# A helical minibinder against a Poribacteria anti-sigma factor antagonist

The target, an anti-sigma factor antagonist from a Poribacteria bacterium (possibly one domain of it): MAVNVRHRDNVVILELNGKIFGPAALEFKRAFEEQIASCAGTPKFLVDFADVTIMGSSGLGALTGAYVSVEQKGGLVAIINVGPNIQNLMIRSKLVEQFEPFDSEEEAIDALNAE

The starting binder, 74 residues long: MTPRELVDELKRKADAMKATLGLKRKYDKANKSAMDFLDDHEAEFVAILDAGGEDAKEVKKILDDIESVYKAQN

Modelled complex:
């Protein structure tokens, strides 16, 4: 599974694993869309990149598309554990300013719930 | 680029990553080159994988090699 879903303190946590490439990028997109559709309240999401090794623009597009959808519902998306390959991808795509990375799940959840 | 040319170039980039393992600065440049090439040709590599056959098998193996080197370095 490219995506595991967890819940903590009203935050939906998406744990990404391995190569988010080809079918796995579509799996990530679909999983995020399903979780957004299932939110009853203000959606708060955390995407965890700790175990991601490879990702391309299709995976980043799934993230940015989800960010727009969540924001339209008044919600928030945070990211954690961004490694060098994801950092490079965000720089190439000029998206580094759109996402504030955090160093831990606890920091991200605190920030999401302070809003 | 043809599918064969894409596969061959991806292999060369993966080999460059393997050859620089343990030399952080050279590894970072080789890794960036490989990731940029994959991203630049993402749709083409997905098409190769979807078509199957020997090129698809080789791309899968190369992506596994890249992943293994990444994990060893990070």
């Amino acid at each position: 599974m490219a995506v595991n879903v967890r819940h903590r303190d009203n935050v939906v946590i998406l744990e990404l694993n391995g190569k988010i490439f080809g079918p796995a990028a579509l799996e990530f997109k679909r999983a995020f869309e399903e979780q957004i559709a299932s939110c009853a309240g203000t959606p708060k999401f955390l995407v965890d990149f700790a175990d991601v090794t490879i990702m391309g623009s299709s995976g980043l597009g799934a993230l940015t598309g989800a960010y727009v959808s969540v924001e339209q519902k008044g919600g928030l998306v945070a990211i954690i554990n961004v490694g060098p390959n994801i950092q490079n991808l965000m720089i190439r795509s000029k998206l580094v300013e759109q996402f504030e990375p955090f160093d831990s799940e606890e920091e991200a959840i605190d920030a999401l719930n302070a809003e | 680029m043809t599918p064969r040319e894409l596969v061959d170039e991806l292999k060369r980039k993966a080999d460059a990553m393997k050859a620089t393992l343990g030399l952080k600065r050279k590894y970072d440049k080789a890794n960036k080159s490989a990731m940029d090439f994959l991203d630049d040709h993402e749709a083409e590599f997905v098409a190769i994988l979807d078509a199957g056959g020997e090129d698809a098998k080789e791309v899968k193996k190369i992506l596994d090699d890249i992943e293994s080197v990444y994990k060893a370095q990070n």

The site runs from target Lys19 and Phe21, across Thr53 to Ser58, where a loop enters a helix, to a helical patch bearing Asn85, Asn88, Leu89 and Arg92. The binder meets it with its second and third helices. Every complex described here is a computed model, and every outcome is a prediction drawn from such models, not a measurement. Each mutant is made from, and compared with, the best design so far, called the parent.

## The second helix, from target Phe21 to Arg92

What happens with phenylalanine in place of Glu42 and tyrosine in place of Asp64? Binder Glu42 lies against target Phe21 and hydrogen-bonds to Ser57 and Ser58, while binder Asp64 forms a salt bridge with target Lys19. The result is a predicted loss, and the parent stays. The mutant cannot be placed reliably on the target, so the cause is uncertain, though phenylalanine cannot supply glutamate's hydrogen bonds.

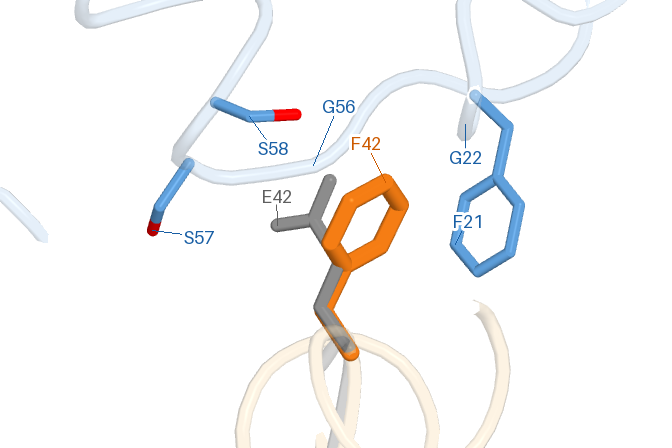
Phenylalanine in place of Glu42, overlaid on the parent's pose, with the old side chain gray, the new one orange, and target Phe21, Gly22 and Gly56 to Ser58 blue. In every panel, a dashed line is a polar contact in that particular model; some don't hold up in repeat predictions, and the text doesn't count them.

How does the binder fare with alanine in place of Asp39 and leucine in place of Tyr70? The aspartate hydrogen-bonds to target Ser57 and pairs with Arg92, and the tyrosine touches target Thr53, Pro84 and Asn85. A predicted gain makes this mutant the parent. Ala39 bonds to target Ser57 through its backbone, and Leu70 touches only target Thr53. Binder Leu38 now reaches target Ile54, and Glu42 the backbone of target Gly22, although hydrogen bonds to target Asn85 and Asn88 disappear. Smaller side chains may let the helix settle better against the loops.

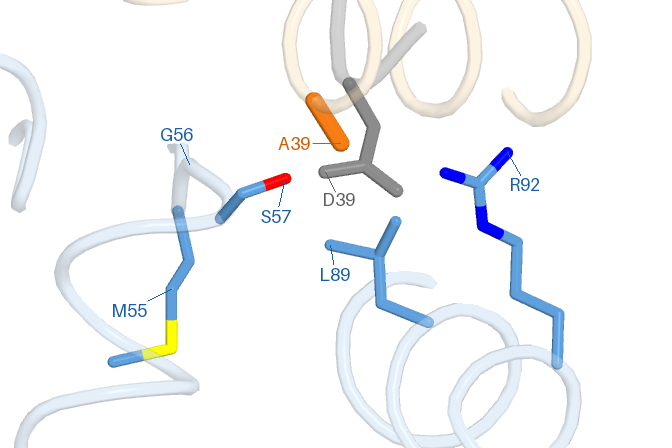
Alanine in place of Asp39, beside target Met55, Gly56, Ser57, Leu89 and Arg92.

What about tyrosine in place of Asp40 and arginine in place of Glu42? The aspartate pairs with target Arg92, and the glutamate bonds to the backbone of target Gly22, Ser57 and Ser58. The predicted loss is large, and neither substitution is kept. No dependable pose emerges. Backbone NH groups at the start of a helix generally welcome a negative charge, so arginine is plausibly a poor match.

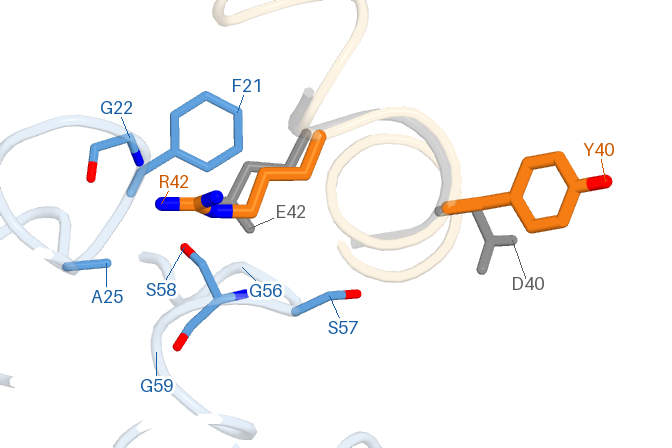
Arginine in place of Glu42 and tyrosine in place of Asp40, overlaid on the parent's pose near target Phe21, Gly22, Ser57 and Ser58.

What comes of valine in place of Lys32 and phenylalanine in place of Asp36? The lysine has no lasting contact in this parent, while the aspartate forms a salt bridge with target Arg92. The pair brings a large predicted gain and is carried forward. Val32 rests on target Asn88, and Phe36 spreads across target Asn88, Leu89 and Arg92. Covering the leucine and the nonpolar stem of the arginine probably outweighs the lost salt bridge, though either substitution could contribute.

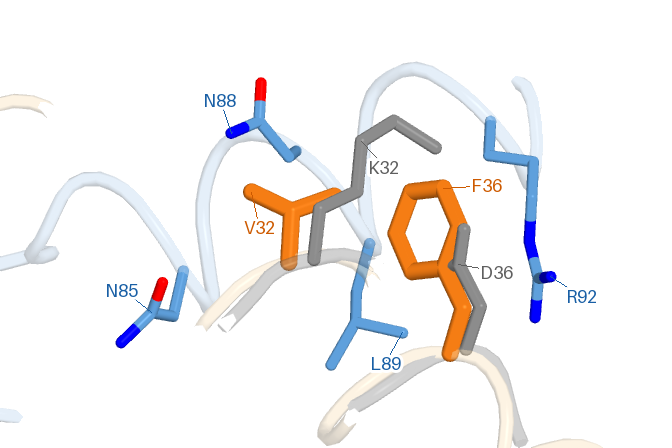
Valine in place of Lys32 and phenylalanine in place of Asp36, with target Asn85, Asn88, Leu89 and Arg92.

What if aspartate goes in place of Phe36, and glutamate in place of Asp40? The ring covers target Asn88, Leu89 and Arg92, and binder Asp40 pairs with that arginine. A large loss is predicted, so the parent stands. Asp36 recovers its salt bridge but leaves target Asn88 and Leu89, while Glu40 finds no steady partner. Negative charge alone seems insufficient here, with packing and side-chain length likely to matter too.

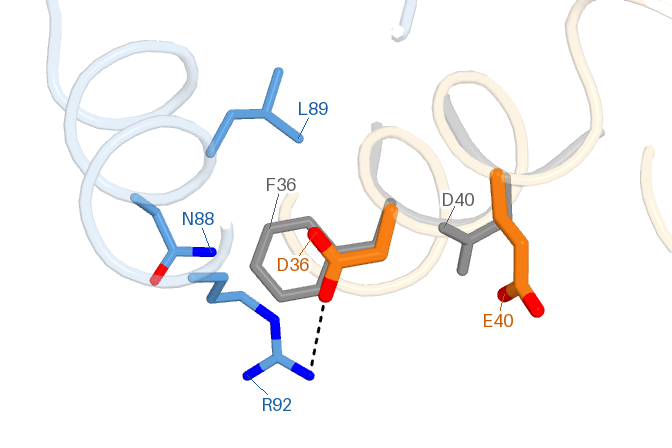
Aspartate in place of Phe36 and glutamate in place of Asp40, with target Asn88, Leu89 and Arg92.

What follows from phenylalanine in place of Glu42 and leucine in place of Lys71? The glutamate bonds to target Gly22, Ser57 and Ser58, whereas the lysine only grazes target Thr53. This mutant is dropped with a large predicted loss. Its position on the target is unresolved, but since the lysine does so little, removing the glutamate is the likelier cause.

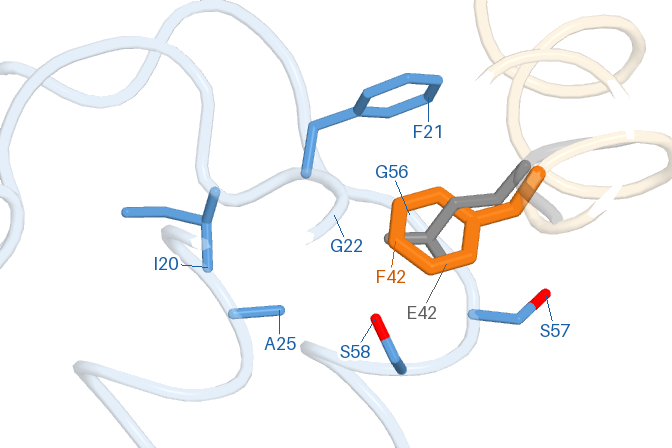
Phenylalanine in place of Glu42, overlaid on the parent's pose among target Phe21, Gly22, Ala25, Ser57 and Ser58.

## Around target Thr53, Ile54 and Asn85

What is the effect of valine in place of Glu67 and isoleucine in place of Leu70? The glutamate pairs with target Lys19 and hydrogen-bonds to Thr53, which the leucine also touches. The models predict a gain, and both substitutions join the parent. Val67 lies against target Lys19, Thr53 and now Ile54, while Ile70 stays on target Thr53. Binder Asp64 also loses its salt bridge to target Lys19, which suggests that nonpolar packing serves this edge better than charge pairing.

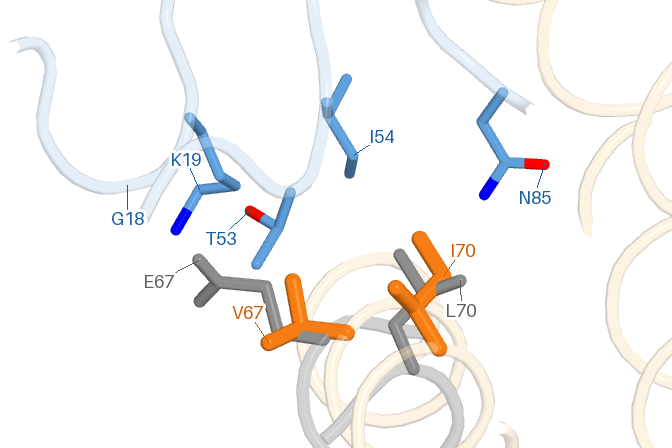
Valine in place of Glu67 and isoleucine in place of Leu70, with target Lys19, Thr53, Ile54 and Asn85.

How about glutamine in place of Met35 and aspartate in place of Val67? The methionine touches target Asn85, and the valine target Lys19, Thr53 and Ile54. Predicted binding is about unchanged, and the parent is retained. Gln35 bonds to the backbone of target Met55 and nestles against Asn85, Ile86 and Leu89. Asp67 gives up target Ile54 but bonds to Thr53, and binder Asp64 regains its salt bridge. The new contacts may offset the lost packing.

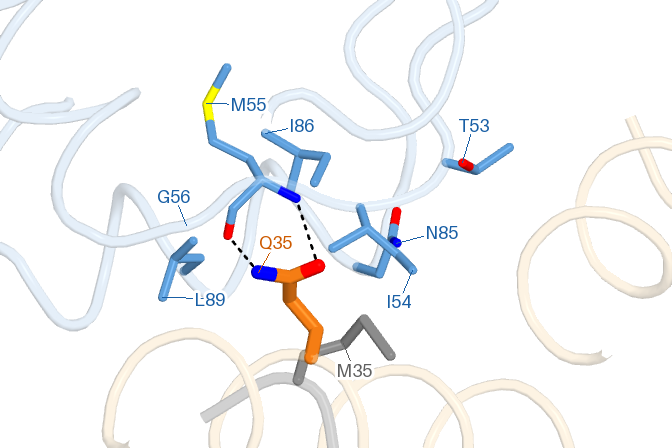
Glutamine in place of Met35, with target Thr53 to Gly56, Asn85, Ile86 and Leu89.

What does glutamine in place of Met35 do alongside tyrosine in place of Ile70? The old residues touch target Asn85 and Thr53, respectively. The combination gives a predicted loss and is set aside. Gln35 now touches only target Asn85. Tyr70 keeps target Thr53 and hydrogen-bonds to Asn85, while binder Asn31 loses its own bond to that residue. The tyrosine may merely trade one bond for another while adding bulk.

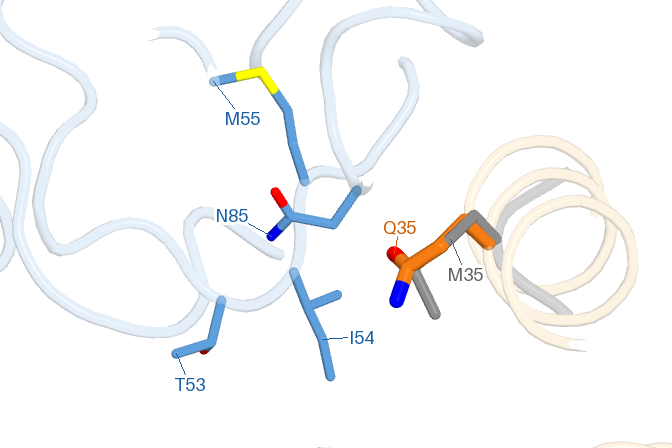
Glutamine in place of Met35, with target Thr53, Ile54, Met55 and Asn85.

And aspartate in place of Val67 with tyrosine in place of Ile70? Both old residues rest on target Thr53, and the valine also on target Lys19 and Ile54. Here the predicted loss is large, and the parent stays. Asp67 pairs with target Lys19 and bonds to Thr53 but misses Ile54, while Tyr70 touches target Thr53 and Asn85. The added polar contacts apparently cannot make up for removing both compact hydrophobic side chains.

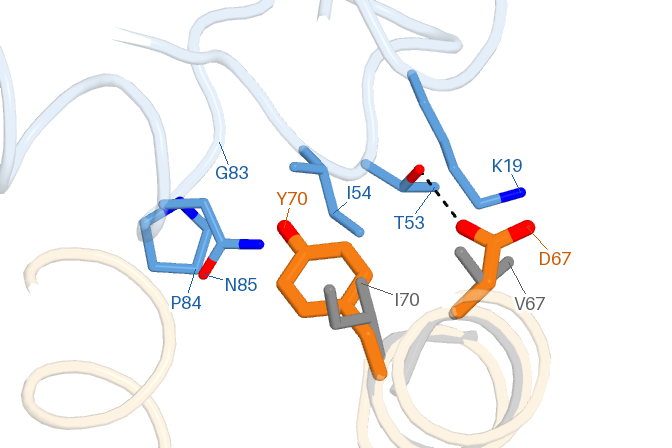
Aspartate in place of Val67 and tyrosine in place of Ile70, with target Lys19, Thr53, Ile54, Pro84 and Asn85.

What results from glutamine in place of Met35 and asparagine in place of binder Asp55? The methionine lies on target Asn85, and the aspartate has no regular contact with the target. A loss is predicted, so neither is adopted. Gln35 bonds to the backbone of target Thr53 and Met55, binder Asn55 finds no partner, and binder Asn31 loses its bond to target Asn85. These contacts do not clearly explain the result.

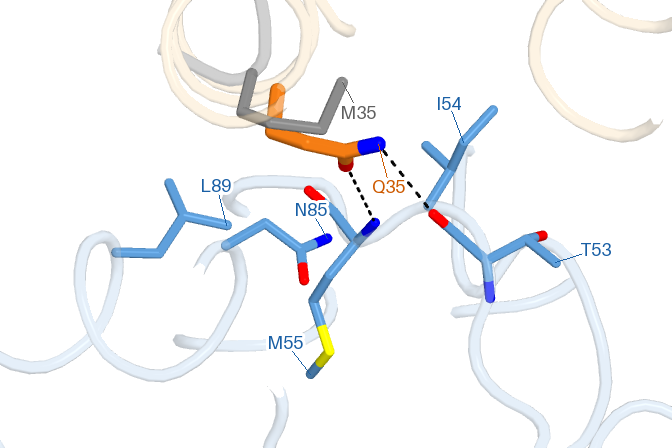
Glutamine in place of Met35, with target Thr53, Ile54, Met55, Asn85 and Leu89.

## The target's Arg92 patch and the loops across the site

Where does glutamate in place of Phe36 lead, together with asparagine in place of binder Asp55? The ring spans target Asn88, Leu89 and Arg92, while the aspartate makes no steady contact. A predicted loss leaves the parent as it is. Glu36 forms a salt bridge with target Arg92 but reaches neither Asn88 nor Leu89, and binder Asn55 remains unengaged. As with aspartate, an acid seems a poor replacement for the ring.

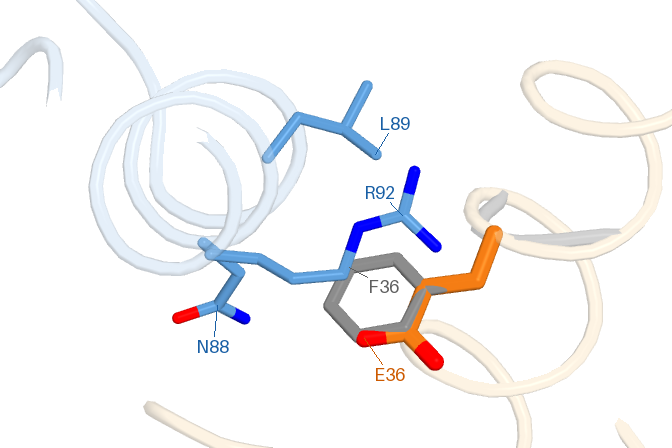
Glutamate in place of Phe36, with target Asn88, Leu89 and Arg92.

How do leucine in place of Asp40 and glutamine in place of Val67 perform? The aspartate pairs with target Arg92, and the valine touches target Lys19, Thr53 and Ile54. They produce a large predicted loss and are discarded. Leu40 has no lasting contact, and Gln67 exchanges target Ile54 for a hydrogen bond to Thr53. Binder Phe36 also slips off target Asn88 and Leu89, so the missing salt bridge may help organize that patch.

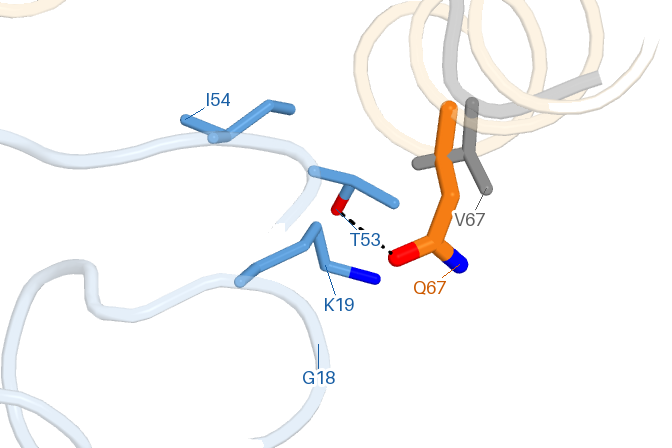
Glutamine in place of Val67, with target Gly18, Lys19, Thr53 and Ile54.

What about methionine in place of Asp40 and phenylalanine in place of Leu63? The aspartate holds target Arg92, while the leucine only brushes target Ile54. The outcome is a predicted loss, and the parent is kept. Phe63 reaches target Lys19 and Phe21, but Met40 engages nothing steadily. Binder Met35 leaves target Asn85, and binder Phe36 leaves target Asn88. The new aromatic packing seemingly fails to offset the loosening near the arginine.

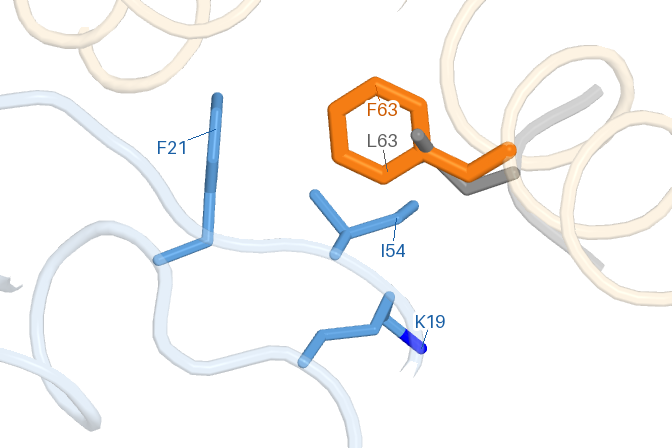
Phenylalanine in place of Leu63, with target Lys19, Phe21 and Ile54.

What happens with glutamine in place of both Phe36 and Glu42? The ring covers target Asn88, Leu89 and Arg92, and the glutamate bonds to target Gly22, Ser57 and Ser58. A large predicted loss rules out the pair. The models settle on no trustworthy pose. Glutamine has glutamate's shape without its charge, hinting that the charge matters, but losing the ring could also be responsible.

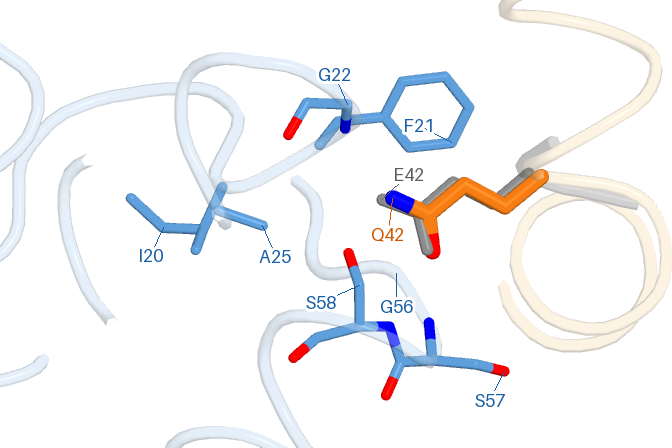
Glutamine in place of Glu42, overlaid on the parent's pose near target Phe21, Gly22, Ser57 and Ser58.

What do glutamine in place of Asp40 and aspartate in place of Val67 bring? Binder Asp40 pairs with target Arg92, and the valine lies against target Lys19, Thr53 and Ile54. The loss predicted is large, and the parent remains. Gln40 lacks a steady partner, Asp67 bonds to target Thr53 without reaching Ile54, and binder Phe36 loses target Asn88 and Leu89. Both sides of the interface probably suffer, even though binder Asp64 regains target Lys19.

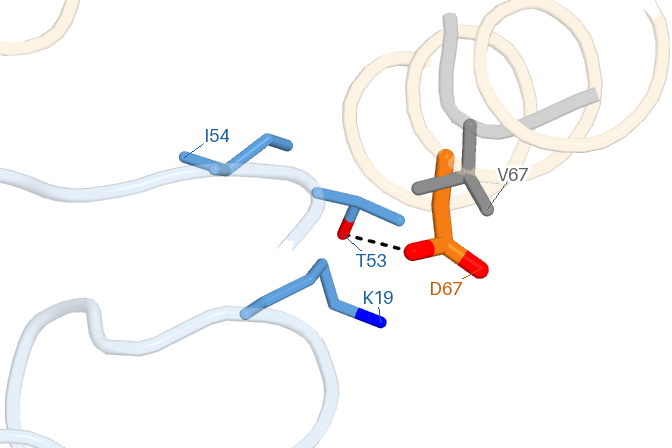
Aspartate in place of Val67, with target Lys19, Thr53 and Ile54.

## The whole interface

The best design overall: MTPRELVDELKRKADAMKATLGLKRKYDKANVSAMFFLADHEAEFVAILDAGGEDAKEVKKILDDIVSVIKAQN

It carries valine in place of Lys32, phenylalanine in place of Asp36, alanine in place of Asp39, valine in place of Glu67 and isoleucine in place of Tyr70. Together they give a large predicted gain over the start, with a confidently modelled interface.

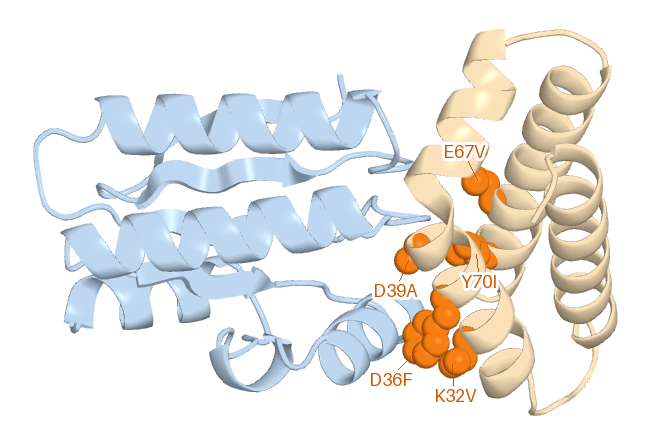
The whole final complex, with the target pale blue, the binder pale orange and the side chains that differ from the start as orange spheres.

The predictions favor a binder with precisely placed acids amid hydrophobic packing, although substitutions always come in pairs here, so each position's role is inferred. Binder Glu42 appears to be the polar anchor, bonding to the backbone of target Gly22, Ser57 and Ser58, while binder Leu38 and Phe45 lie against target Phe21. Aspartate is favored at binder position 40 for its salt bridge to target Arg92, which even glutamate does not keep.

Around these, the models favor an aromatic ring at binder position 36 over target Asn88, Leu89 and Arg92, with valine at 32 and a small residue at 39. They prefer branched nonpolar side chains at binder positions 67 and 70, against the target's Thr53 and Ile54 loop. Glutamine at 35 shows no predicted advantage over methionine.

The predictions argue against replacing binder Glu42 or Asp40, putting an acid at 36, returning tyrosine to 70, or trading the packing at 67 for a polar contact. On this surface, an extra hydrogen bond or salt bridge does not by itself mean stronger predicted binding.